Q: A tryptophan sits in the mostly helical site on this target, the nitrogenase-stabilizing/protective protein NifW from Cyanophyceae.

The target sequence is: MTPSLLRQFWHFVEQAQVGRLLSMDDHALQGWLVTQFSDVYPLEHNQRYHLERYISSRLSLIRDVAREQVLQARVDCP

The starting minibinder is: MRPSEIRRAARSLLELSPTGSIETVERYARSLVRAIRRNDGLTEEEKFDLIMDLELYARIAERRIARAA

Computed backbone of the complex, before any changes:
């Protein structure tokens, strides 16, 4: 995947509704992320395939990033 | 090292956050970046992906250390 695509994807993850991300199982989370991201950033078939594989090996990291966004927001909003 | 092994090593940064320091996290991360870049068994795309993963883990670890301080 290109650096630009990955940067856009992680920006999307950091802006997403965290509660929804954290409530999904692995399969649902992967499908939801690909679908929601493709609405914002149109993907060719090859890009979609590579993104799906990228996500499938990193679901734990994605959840950790989302969880940290919630914690950071609460610290910043006394 | 295989990509999955490198990802596990990067994720281990999170285990450092309860007892570690920002300096320790950054030192560990720099060492792993160097190892990734020198790994001839990886494509340039794989190296980029793994370095991105590592940076995200390091950022999380550093935020956790700052909150605990």
């Amino acid at each position: 995947m290109t650096p630009s695509l990955l940067r856009q994807f992680w920006h999307f993850v950091e802006q997403a509704q965290v509660g929804r991300l954290l409530s999904m199982d692995d399969h649902a989370l992967q499908g939801w992320l690909v679908t929601q991201f493709s609405d914002v950033y149109p993907l060719e078939h090859n890009q979609r395939y590579h993104l799906e594989r990228y996500i499938s090996s990193r679901l734990s990291l994605i959840r950790d990033v989302a969880r940290e966004q919630v914690l950071q927001a609460r610290v910043d909003c006394p | 090292m295989r990509p999955s092994e490198i990802r596990r090593a990067a994720r281990s940064l999170l285990e450092l956050s309860p007892t570690g320091s920002i300096e320790t996290v950054e030192r560990y991360a720099r060492s792993l970046v160097r190892a990734i870049r020198r790994n001839d068994g990886l494509t340039e795309e794989e190296k980029f992906d793994l370095i991105m993963d590592l940076e995200l883990y390091a950022r999380i670890a550093e935020r956790r250390i700052a909150r605990a301080a």

How is each variant judged?

A: It is compared with the reference, the best design so far, which is also its parent. Structures and outcomes are both computed, with a predicted interface score standing in for an assay.

Q: What does Arg64Gln do in the binder's third helix?

A: Arg64 forms a salt bridge with target Glu68 but also lies near target Arg67, another positive charge. Predicted affinity increases, and this variant becomes the reference. Gln64 only grazes Glu68, while binder Arg63 now rests against that glutamate and binder Arg67 gains a hydrogen bond to target Gln72. Easing the repulsion and letting neighbors settle probably outweighs the lost bridge.

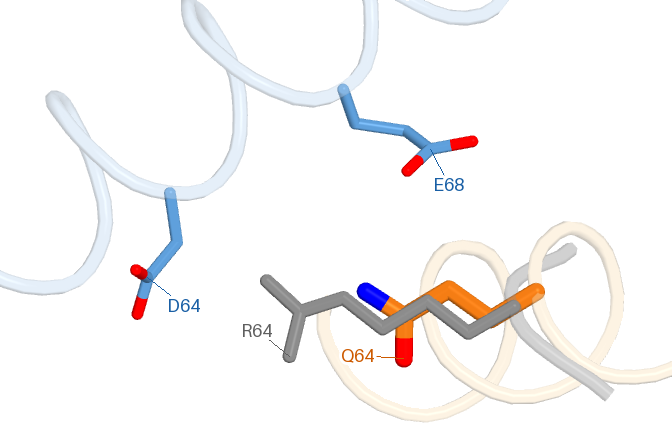
Arg64Gln is shown with the old side chain in gray, the new one in orange, and target Asp64 and Glu68 in blue. Dashes in these pictures mark polar contacts in a single prediction; a bond that most other predictions lack is treated as absent in the text.

Q: What about Tyr57Phe, on the same helix?

A: Tyr57 lies against target Leu61 and Asp64. Predicted affinity is far lower with phenylalanine, and the binder can no longer be placed reliably. Only a hydroxyl is removed, so a polar tip seems important here, although the reference shows no hydrogen bond from it that would explain the loss.

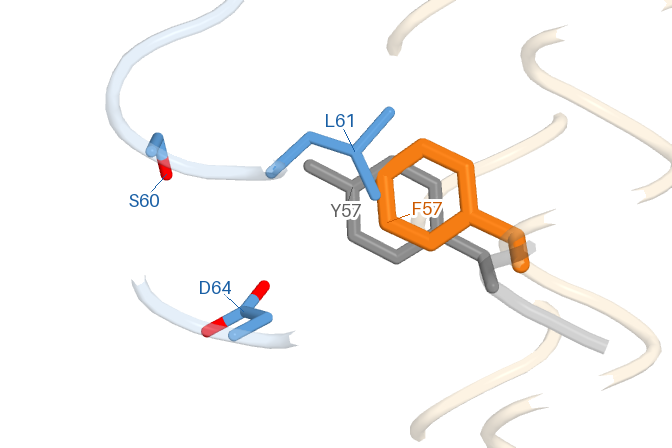
Tyr57Phe is shown beside target Ser60, Leu61 and Asp64.

Q: And Ile60Val, a turn further along?

A: Ile60 nestles among target Asp64, Val65 and Glu68. The edit is expected to reduce affinity sharply. Valine touches the same residues, but elsewhere binder Arg7 stops packing against target Arg58, binder Arg11 loses a salt bridge to Asp64, and binder Arg67 loses its bond to target Gln72. The shorter side chain may change how the whole binder sits.

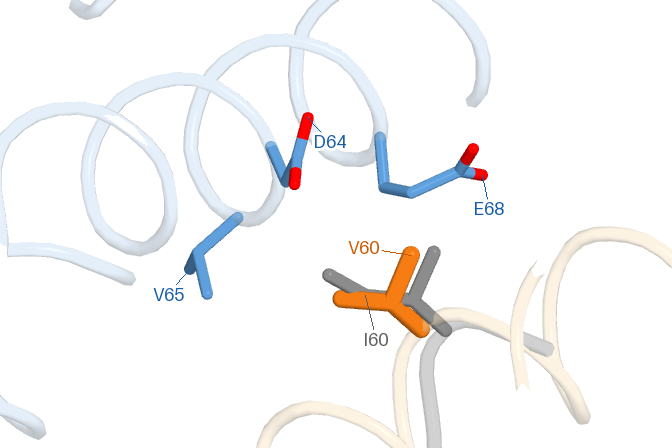
Ile60Val is shown with target Asp64, Val65 and Glu68.

Q: How does Ile60Trp fare?

A: Replacing that same isoleucine, set against target Asp64, Val65 and Glu68, is predicted to destabilize the complex greatly. No dependable binding arrangement emerges. The indole is probably too bulky, and together with valine it suggests a spot with a narrow tolerance for size and shape.

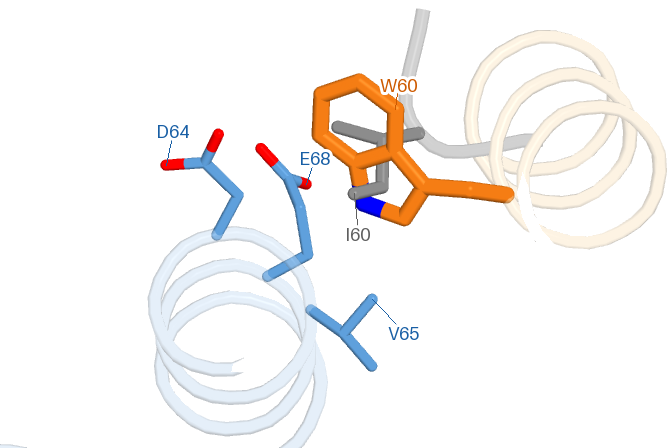
Ile60Trp is shown with target Asp64, Val65 and Glu68.

Q: What happens with Arg7Gln in the binder's first helix?

A: Arg7 hydrogen-bonds to the backbone of target Ser57 and leans on target Arg58 despite their shared charge. Predicted affinity is about the same, so the reference stays. Gln7 only brushes those residues, and binder Arg11 gains a hydrogen bond to target Ser60. Lost contact and relieved repulsion may roughly cancel.

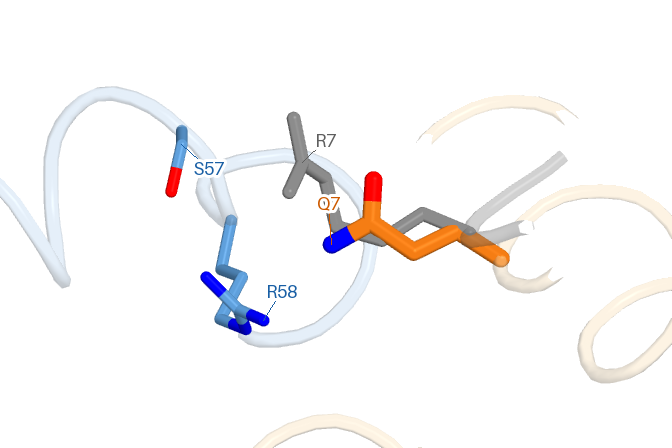
Arg7Gln appears next to target Ser57 and Arg58.

Q: And reversing the charge, with Arg7Glu?

A: This removes the same contacts with target Ser57 and Arg58, and the variant is inferior by the score. Glu7 finds no lasting partner, not even Arg58, though binder Gln64 gains a hydrogen bond to target Glu68. Since glutamine is tolerated, the negative charge is the likely problem, but the contacts do not show why.

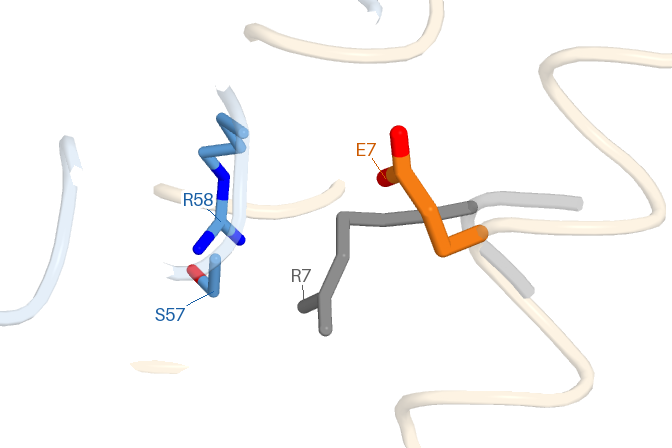
Arg7Glu appears next to target Ser57 and Arg58.

Q: What does Glu45Leu do, early in the third helix?

A: Glu45 makes a hydrogen bond to the backbone of target Met1. Predicted affinity decreases. Leucine hardly reaches Met1 and its side chain cannot hydrogen-bond, so it probably suits the target's polar chain end less well.

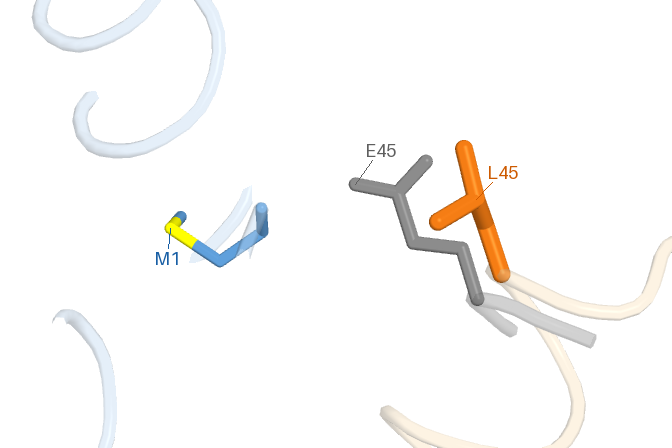
Glu45Leu is drawn with target Met1.

Q: How about Met52His, further up that helix?

A: In the reference, Met52 touches target Leu6. Histidine is expected to enhance affinity, and the edit is carried forward. His52 contacts both Leu6 and target Trp10, the site's tryptophan. A flat, rigid ring plausibly fits against the indole more steadily than flexible methionine does.

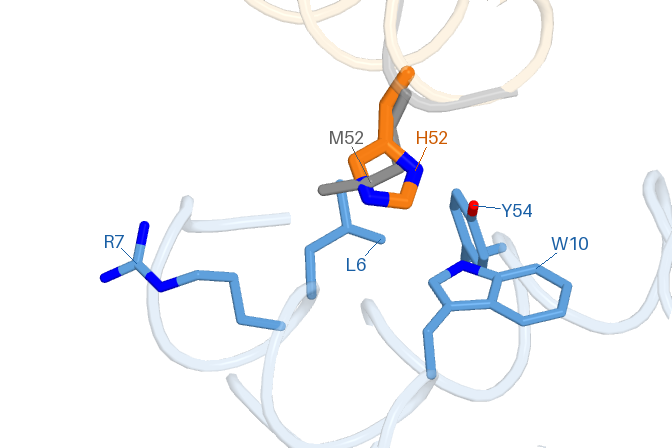
Met52His is shown among target Leu6, Arg7, Trp10 and Tyr54.

Q: What follows from His52Thr?

A: His52 spans target Leu6 and Trp10, and with threonine the predicted affinity is lower. Thr52 retains only Leu6, which supports the idea that reaching the tryptophan matters. Histidine stays.

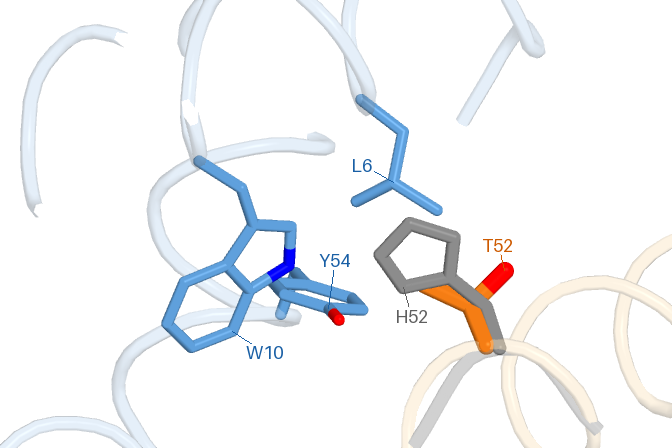
His52Thr is shown with target Leu6, Trp10 and Tyr54.

Q: And Asp49Glu, one turn back?

A: Asp49 sits against target Tyr54. The edit is predicted to stabilize the complex, and it joins the reference. Glu49 keeps Tyr54 and adds a hydrogen bond to the backbone of target Met1. The extra methylene apparently lets the same charge reach the target's amino terminus.

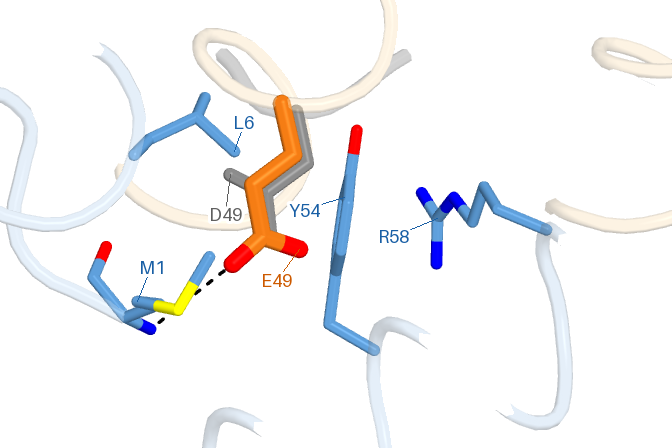
Asp49Glu is drawn with target Met1, Leu6, Tyr54 and Arg58.

Q: What about Arg67Trp, near the binder's end?

A: Binder Arg67 pairs with target Glu68, hydrogen-bonds to Gln72, and lies along Leu71 and Val75. Predicted affinity decreases with tryptophan, which holds no consistent contact. Its rigid ring probably cannot replace a flexible stem tipped with a positive charge.

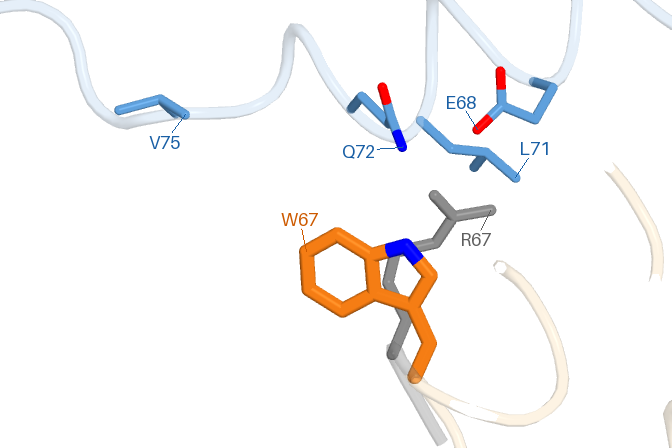
Arg67Trp is shown with target Glu68, Leu71, Gln72 and Val75.

Q: How does Phe48Met compare?

A: Phe48, on the third helix, covers target Pro3 and Leu6. The variant is equivalent by the score and is not kept. Methionine covers the same pair, suggesting that this patch needs a hydrophobic partner but not necessarily a ring.

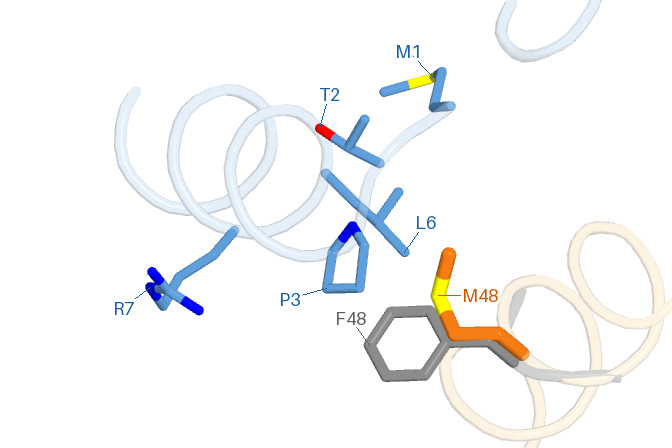
Phe48Met appears with target Met1, Thr2, Pro3, Leu6 and Arg7.

Q: And Arg59His, on the same helix?

A: Arg59 forms a salt bridge with target Glu14. Predicted affinity is essentially unchanged, and arginine remains. His59 has no persistent target contact, so the bridge seems to add little, as is common for ion pairs exposed to water.

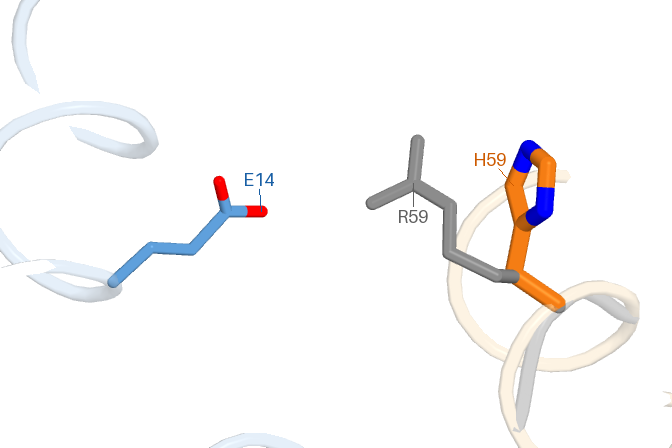
Arg59His is drawn with target Glu14.

Q: What does Leu14Met do in the first helix?

A: Binder Leu14 rests on target Asp64. The edit is expected to leave affinity much as it is, so the reference holds. Methionine makes the same contact, and these similarly sized side chains appear interchangeable here.

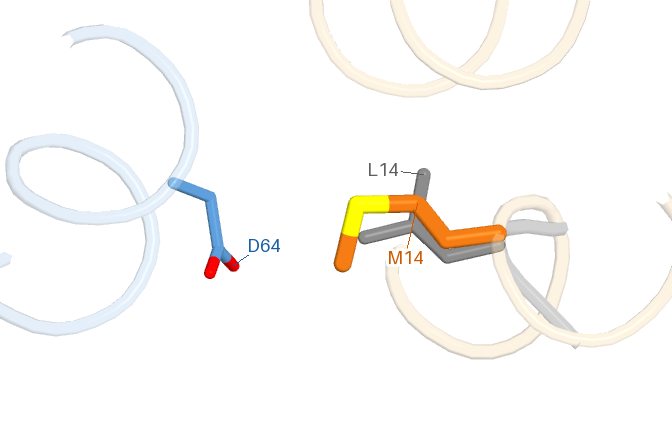
Leu14Met is drawn with target Asp64.

Q: What about Leu56Ile, in the middle of the third helix?

A: Leu56 fits against target Trp10 and Leu61. Predicted affinity holds steady, and leucine is retained. Isoleucine meets both residues too, so this hydrophobic patch seems to accept either branching pattern.

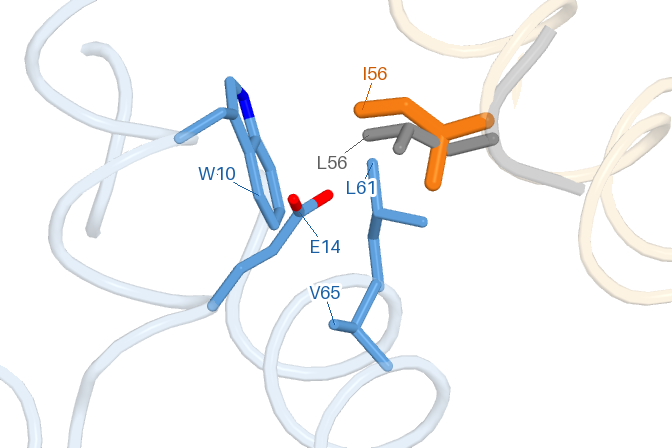
Leu56Ile is shown among target Trp10, Glu14, Leu61 and Val65.

Q: And Leu32Ile, in the second helix?

A: Leu32 has no regular contact with the target. The variant is level with the reference by the score and is set aside. Ile32 also stays out of the interface, which probably explains why this conservative edit matters so little.

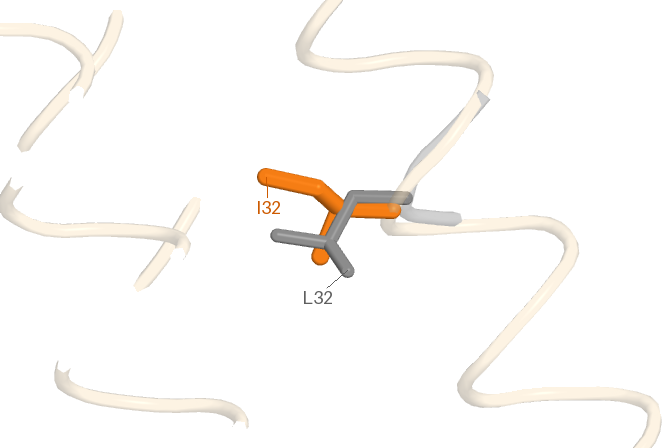
Leu32Ile is shown with no target residue near enough to draw.

Q: What happens with Arg7Ile?

A: Binder Arg7 still bonds to the backbone of target Ser57 and lies beside target Arg58. Predicted affinity is comparable, and the reference stands. Ile7 touches Arg58, while binder Leu56 gains contact with target Val65 and binder Tyr57 hydrogen-bonds to the backbone of target Leu61. As with glutamine, an uncharged residue may make up for the lost bond through less repulsion and small adjustments elsewhere.

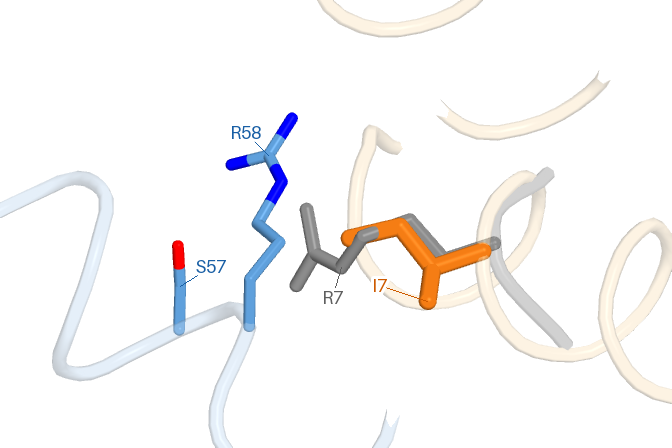
Arg7Ile appears next to target Ser57 and Arg58.

Q: How does Arg67Phe turn out?

A: Binder Arg67 engages target Glu68, Leu71, Gln72 and Val75, and replacing it is expected to reduce affinity. Phe67 keeps only Val75. Both aromatic replacements give up the salt bridge and hydrogen bond, which likely accounts for their cost.

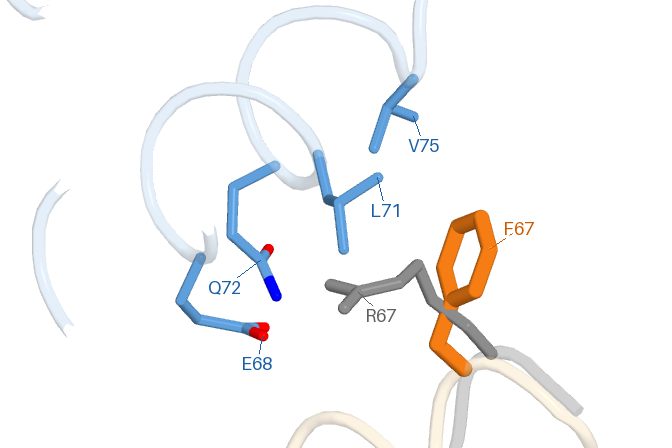
Arg67Phe is shown with target Glu68, Leu71, Gln72 and Val75.

Q: Which design is best overall?

A: It is the one combining Arg64Gln, Met52His and Asp49Glu, whose predicted affinity is far higher than that of the starting design.

Its sequence is: MRPSEIRRAARSLLELSPTGSIETVERYARSLVRAIRRNDGLTEEEKFELIHDLELYARIAERQIARAA

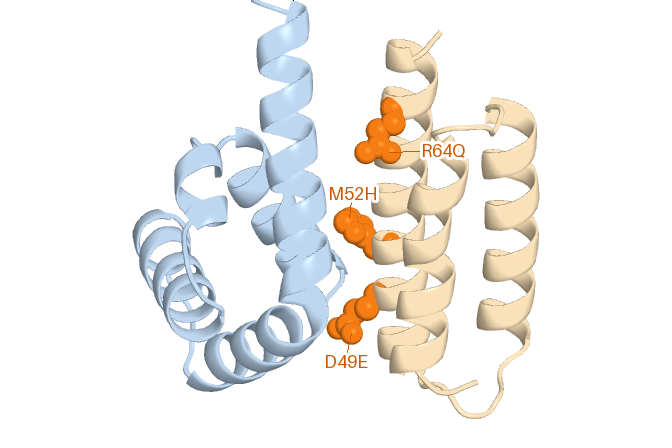
The final complex is shown with the target in pale blue, the binder in pale orange, and the edited side chains Glu49, His52 and Gln64 as orange spheres.

Q: So what does this target want from a binder?

A: The predictions favor an interface carried mainly by the binder's third helix. Its most sensitive positions are Tyr57, hydroxyl included, against target Leu61 and Asp64, and Ile60, closely fitted beside target Val65. At one end, they favor glutamates at binder positions 45 and 49 near the target's amino terminus, with His52 reaching target Leu6 and Trp10. At the other, they favor binder Arg67 for target Glu68 and Gln72, and neutral Gln64 in place of a positive charge near the target's own Arg67.

Binder positions 48 and 56 accept the similar hydrophobic residues tried, while 14, 32 and 59 tolerate their edits and 7 accepts glutamine or isoleucine. Binder Asp53 bonds with target Tyr54 and Arg58, but no variant tests it. The predictions argue against phenylalanine at 57, a smaller or much bulkier residue at 60, glutamate at 7, leucine at 45, threonine at 52 and aromatic rings at 67.